# Changes to a nanobody designed against an acyl carrier protein

The target was an acyl carrier protein from Bacteroidota.

Target sequence: MERDELLEMAREEIFDKMHEFNYINNIEVIDDVREDSNLSSDLAMDIFDLLEVLMGIEEKMDIRIPDDVFGDKSVDELTVGIFVDMLYDWFKSK

Starting nanobody sequence, numbered sequentially along the chain: QVQLVETGGGLVQAGGSLRLSCAASGRTDDIRVTAWFRQAPGTEREFVALIILGNSTIYADSVKGRFVISRDNDKNMAYLQMNSLKSEDTAIYYCGAAERVTSSSPGNVGAWDYWGQGTQVTVSS

A model of the two together, with the target as the first chain:
């Protein structure tokens, strides 16, 4: 899987989650989910939302991502790009 | 097929400390979240703390600043450090685990897939 494919999958999962549940931001179209969007301050995600996005990616790829893939980073320390980079780095290390 | 075993309970004087341990065995890859709950006689089981994805933690208001949850993923262990203990902390403490969680899971004992048998903590005044 290429990084661009993972990025698009992550953007779709984030959009679907934040559109369907309890998002409080102006996320009306998938283009609002940008690589530089902060998961917390821009997309209003909490840790439960992050887990649901991660599990959605796991389901689509039929894999199990380790719980510590993001190290000690909190949701407010992740942009979409950092999220994807850290996942992609883990995939490449397999 | 996850087994959870709590240890570390006992009798302690008010103001003292205890450290509880929760050992997980079996299909531990099925666990996404580990939590501590407690139940005093004549009460419902209540949420104490949880840890999710690396080091993200949530605490009940009654224990914030006094209790610390932590996890050692290599050992499949979770811990609850209990400091500044009060008589109202007297309870059976249970380790719980789940594959899926939401923001309502702390308040919903039915959302947790696995439970240990509990360990008694008694705080004397």

All structures and binding effects described here were predicted by computation, and none was measured.

## Round 1: R32E and L53W

Changing the binder's R to E at position 32 (CDR1) and L to W at position 53 (CDR2) was predicted to strongly destabilize the complex relative to the starting design, which remained the reference. R32 had formed salt bridges with target E58 and D67, while L53 had packed against target I47, L50, L51 and D67. The variant could not be placed reliably. Charge repulsion at 32 and crowding at 53 were both plausible causes.

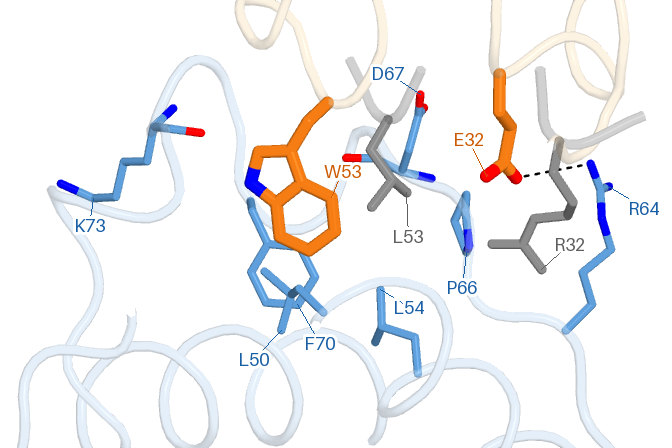
Binder changes L53W and R32E with target residues including L54, R64 and D67, showing old side chains in gray, new ones in orange and target residues in blue. In every panel, a dashed line is a polar contact in that particular model; the text counts only contacts that most of the models share.

## Round 2: D29Q, R32T and L53Y

D to Q at position 29, R to T at 32 and L to Y at 53 together came out far behind in the prediction and were dropped. Binder D29, in CDR1, had made a backbone hydrogen bond to target R64. No dependable binding mode emerged, but threonine could not have replaced the salt bridges of R32, and tyrosine added bulk at 53.

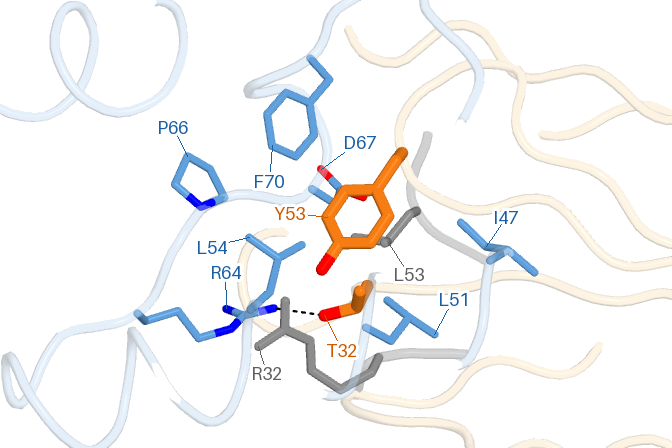
Binder changes L53Y and R32T with target residues including L51, R64 and D67.

## Round 3: S56D

S to D at position 56 in CDR2 came out level with the reference and was not kept. Like serine, the aspartate lay against target I47, and it also reached target S74, to no evident advantage.

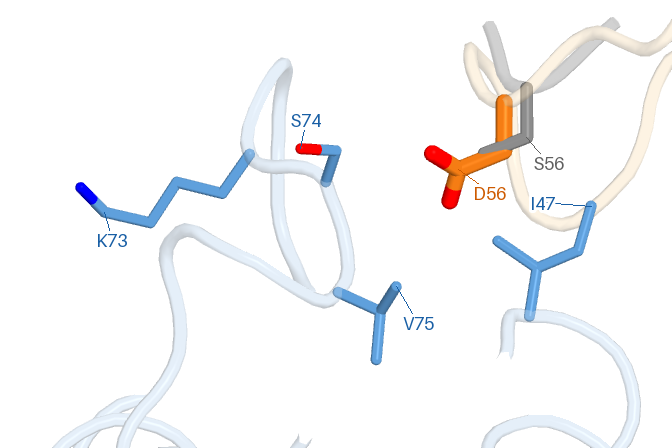
Binder change S56D with target I47, K73, S74 and V75.

## Round 4: T102S

T to S at position 102 in CDR3 was predicted to stabilize the complex, and this variant became the reference. Both side chains only grazed target F48. Nearby, binder R100 gained packing against target E52, its salt-bridge partner, while binder V101 drew away from F48. Removing a methyl group may have let the loop settle differently, but the contacts offered no clear explanation.

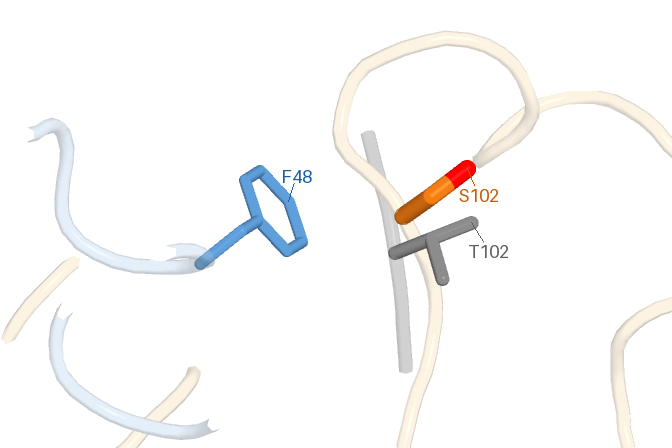
Binder change T102S with target F48.

## Round 5: L53W and R100Y

A variant with L to W at position 53 and R to Y at position 100 fell far behind in the prediction and was discarded. Binder W53 still contacted target L51 and D67, but exchanged target I47 and L50 for L54, I65 and P66, suggesting that the larger ring could not sit where leucine had. Binder Y100 kept the packing against target E52 and M55, with a hydrogen bond to E52 replacing the salt bridge.

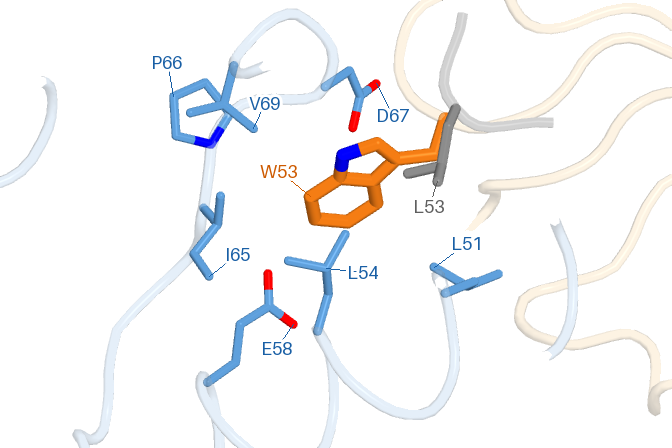
Binder change L53W with target residues including L51, L54, I65 and P66.

## Round 6: I52F and R100F

I to F at position 52 in CDR2, with R to F at position 100, was predicted to destabilize the complex severely, so the reference stood. Binder I52 had nestled against target I47, F48 and L51, where a rigid ring may not have fitted. Phenylalanine at 100 also lacked a polar group for target E52. The modelled placement was too uncertain to support either explanation over the other.

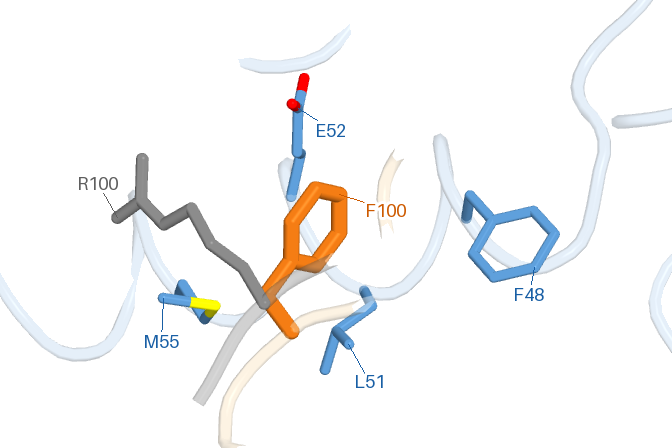
Binder change R100F with target F48, L51, E52 and M55.

## Round 7: V33I and R100Y

Combining V to I at position 33 in CDR1 with R to Y at position 100 left the predicted stability essentially unchanged, and neither change was retained. Binder I33 packed against target L51, which valine had only brushed. Y100 lay across target L51, E52 and M55 and hydrogen-bonded to E52, while binder L53 gained target L54. The added contacts brought no net benefit, but the apparent tolerance of Y100 pointed to W53 as the likelier problem in round 5.

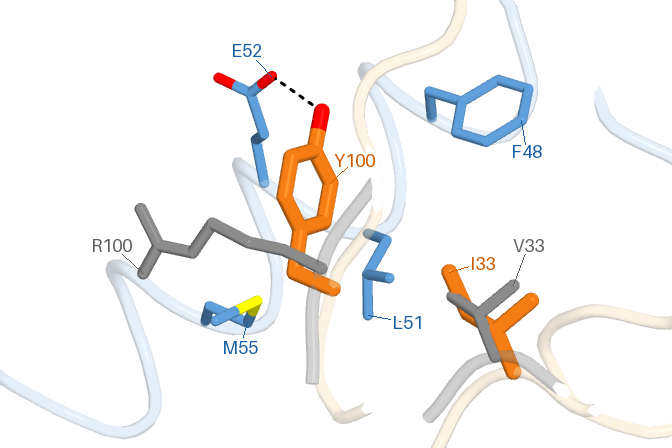
Binder changes R100Y and V33I with target F48, L51, E52 and M55.

## Round 8: L53W, E99D and S103R

The prediction put L to W at position 53, E to D at 99 and S to R at 103 far behind the reference, and none was adopted. In CDR3, binder E99 had rested against target M55, and S103 had hydrogen-bonded to target D46 and packed against F48. The variant had no trustworthy placement. W53 was again a suspect, although shortening residue 99 or enlarging 103 could have contributed.

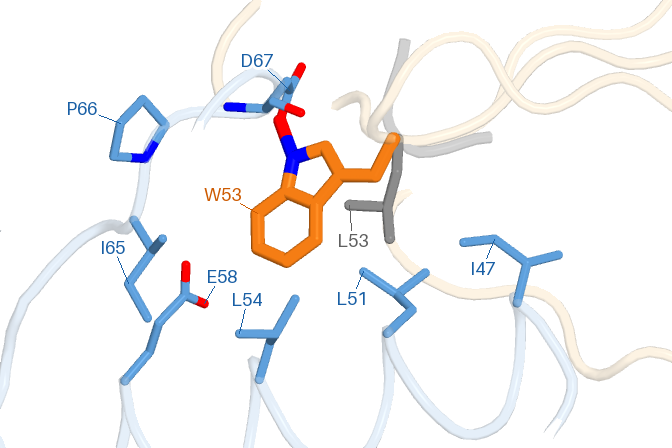
Binder change L53W with target residues including I47, L51, L54 and D67.

## Round 9: I31W and I52W

Changing I to W at both position 31 in CDR1 and position 52 was predicted to greatly destabilize the complex, and the pair was rejected. Binder I31 had made only glancing contact with target R64 and D67, whereas I52 had sat against the hydrophobic I47, F48 and L51 of the target. The new interface was unresolved. As in round 6, a ring at 52 may have been too large, though W31 could not be excluded as a cause.

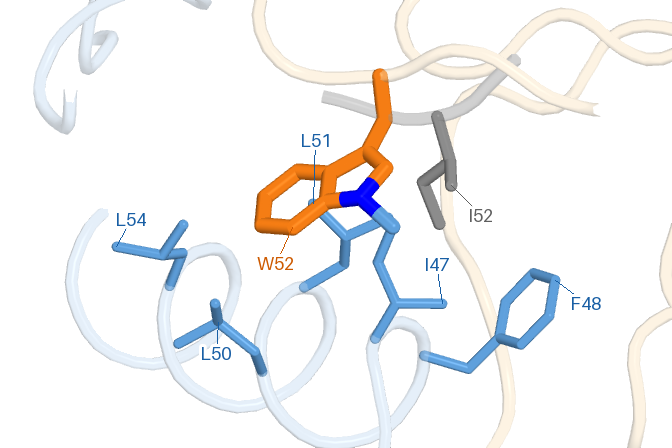
Binder change I52W with target I47, F48, L50, L51 and L54.

## Round 10: L50V and L53K

L to V at position 50 and L to K at position 53, both in CDR2, came out behind in the prediction by a wide margin and were set aside. Binder L50 had packed against target F48, which a shorter valine might not reach. Lysine at 53 could in principle pair with target D67, but risked burying a charge among the target's leucines. Without a credible binding mode, both explanations remained tentative.

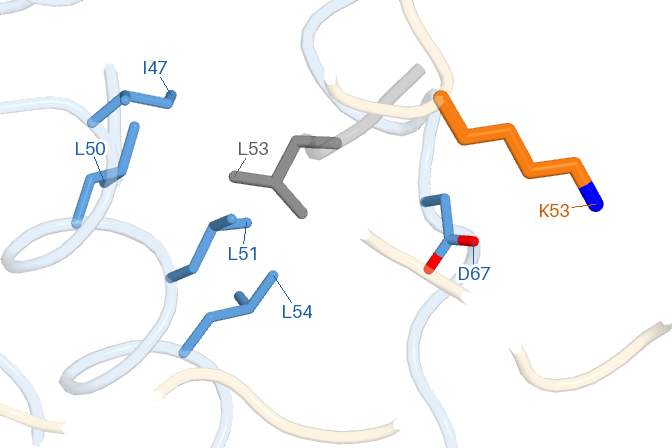
Binder change L53K with target I47, L50, L51, L54 and D67.

## Round 11: R32Y, S56A and V101L

A large predicted destabilization followed R to Y at position 32, S to A at 56 and V to L at 101, leaving the reference in place. Binder S56 had contacted target I47, and V101 had scarcely reached target F48. R32 had done much more, bridging target E58 and D67 and hydrogen-bonding to the backbone of target I65. Losing the arginine seemed the likeliest cause, although the variant could not be positioned with certainty.

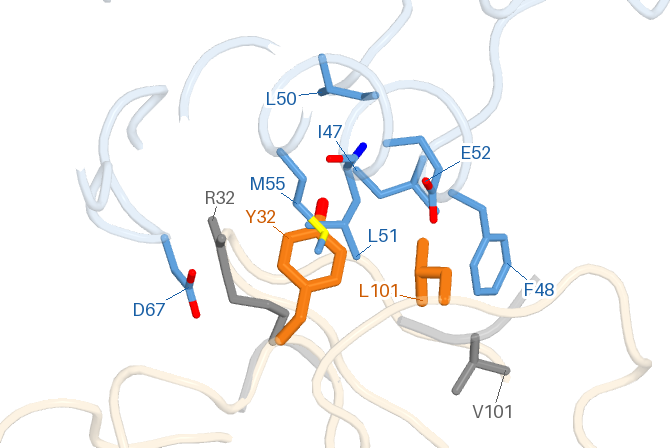
Binder changes R32Y and V101L, with the variant laid onto the earlier design's pose, and target residues including F48, L51, M55 and D67.

## Round 12: S56G and R100Y

S to G at position 56 together with R to Y at position 100 came out ahead in the prediction, and both entered the reference. Binder Y100 again spread over target L51, E52 and M55, its ring suiting the nonpolar side chains and its hydroxyl available for hydrogen bonding to the glutamate. Binder L53 gained target L54, while G56 retained only faint contact with target I47. These gains resembled those of round 7, so the backbone freedom of glycine may have mattered, but neither change was tested alone.

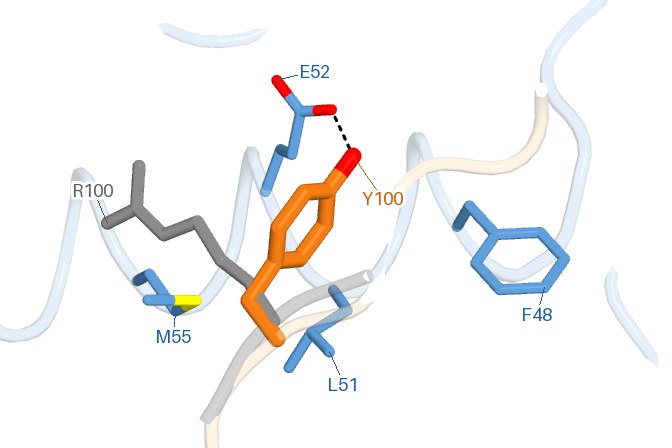
Binder change R100Y with target F48, L51, E52 and M55.

## Round 13: I52V, G54A and P106V

I to V at position 52, G to A at 54 and P to V at 106 were jointly predicted to stabilize the complex, giving a new reference. The smaller binder V52 preserved contact with target I47, F48 and L51. In CDR2, A54 made a backbone-to-backbone hydrogen bond with target D67, which glycine had only grazed in the preceding reference, and packed against target D68. In CDR3, V106 reached target F48, where proline had made no lasting contact with the target. Binder L53 traded target I47 for D67. A closer fit of both loops was plausible, but no single change could be credited.

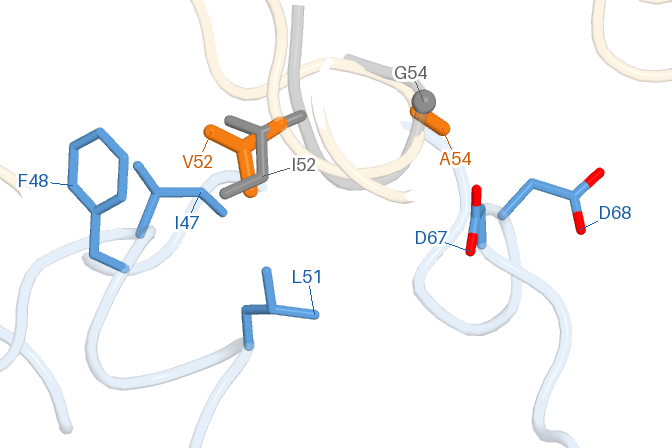
Binder changes I52V and G54A with target I47, F48, L51, D67 and D68.

## Round 14: S103R

S to R at position 103 was predicted neither to stabilize nor to destabilize the complex appreciably, and serine was kept. Binder R103 maintained packing against target F48 and added a salt bridge to target D46. The cost of desolvating the charges and ordering a long side chain may have offset that attraction.

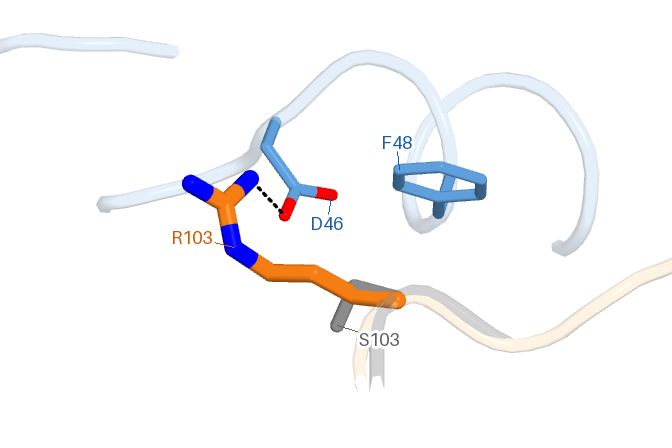
Binder change S103R with target D46 and F48.

## Round 15: L53W, A54L and E99D

With L to W at position 53, A to L at 54 and E to D at 99, the design came out far behind in the prediction and was not carried forward. Binder W53 kept the contacts of leucine and added target F70. Binder L54 turned toward target I47, L50 and F70, losing the backbone hydrogen bond to target D67. Binder D99 left target M55 for a salt bridge with target R64. Binder V52 also lost target L51, and framework R71 lost its salt bridge to D67, suggesting that the extra bulk had displaced CDR2.

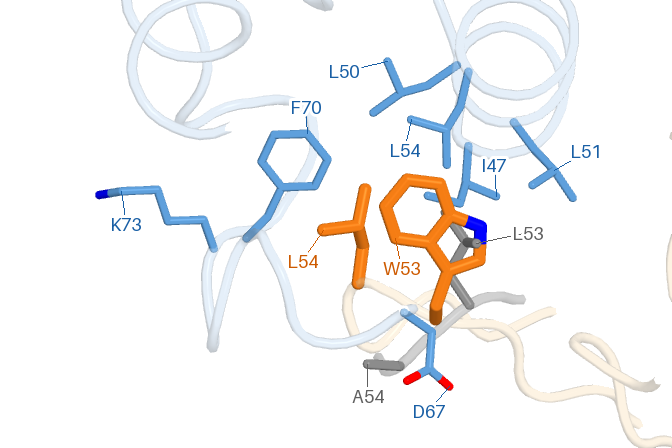
Binder changes L53W and A54L with target residues including I47, L50, D67 and F70.

## Round 16: N55R

N to R at position 55 in CDR2 was predicted to destabilize the complex, and asparagine was retained. Binder N55 had hydrogen-bonded to the backbone of target loop residues G71, D72 and K73. Arginine formed a salt bridge with D72 but kept only that residue's backbone hydrogen bond, and binder A54 lost its hold on target D67 and D68. The compact amide apparently suited this loop better than a long, charged side chain.

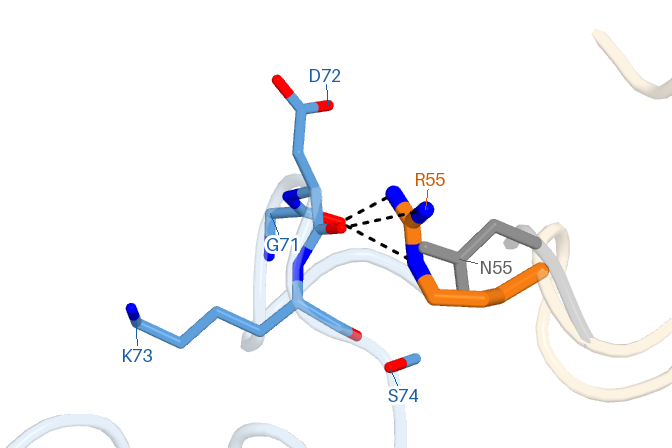
Binder change N55R with target G71, D72, K73 and S74.

## The best design and what the target favored

The best design was the reference from round 13, which came out far ahead of the start in the prediction and had a confidently modelled interface. Its changes were I to V at position 52, G to A at 54, S to G at 56, R to Y at 100, T to S at 102 and P to V at 106.

Final nanobody sequence: QVQLVETGGGLVQAGGSLRLSCAASGRTDDIRVTAWFRQAPGTEREFVALIVLANGTIYADSVKGRFVISRDNDKNMAYLQMNSLKSEDTAIYYCGAAEYVSSSSVGNVGAWDYWGQGTQVTVSS

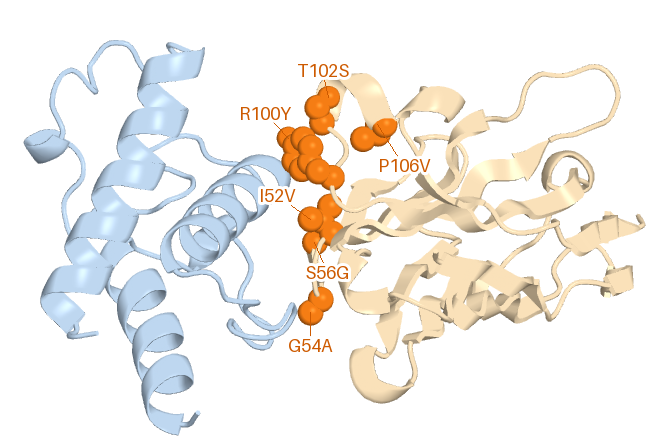
The whole final complex, with the target in pale blue, the binder in pale orange and side chains differing from the start as orange spheres.

The predictions favored covering the target's helical patch of I47, F48, L51 and L54 with modest aliphatic side chains, supplied by binder L50, V52, L53, I58 and V106. At binder position 100, tyrosine offered both packing against target L51 and M55 and a hydrogen bond to E52. Along the target's loops, they favored small or compact residues that met the backbone, namely binder A54 and N55, with D29 beside target R64. Binder R32 and R71 supplied positive charge for target D67, with R32 also reaching E58.

The predictions argued against aromatic rings at binder positions 52 and 53, lysine at 53, leucine at 54 and replacement of R32, although each was tested only alongside other changes. New salt bridges were not sufficient: arginine made no appreciable difference at 103 and came out behind at 55. Overall, the predictions favored a close fit that preserved backbone hydrogen bonds over added bulk or charge.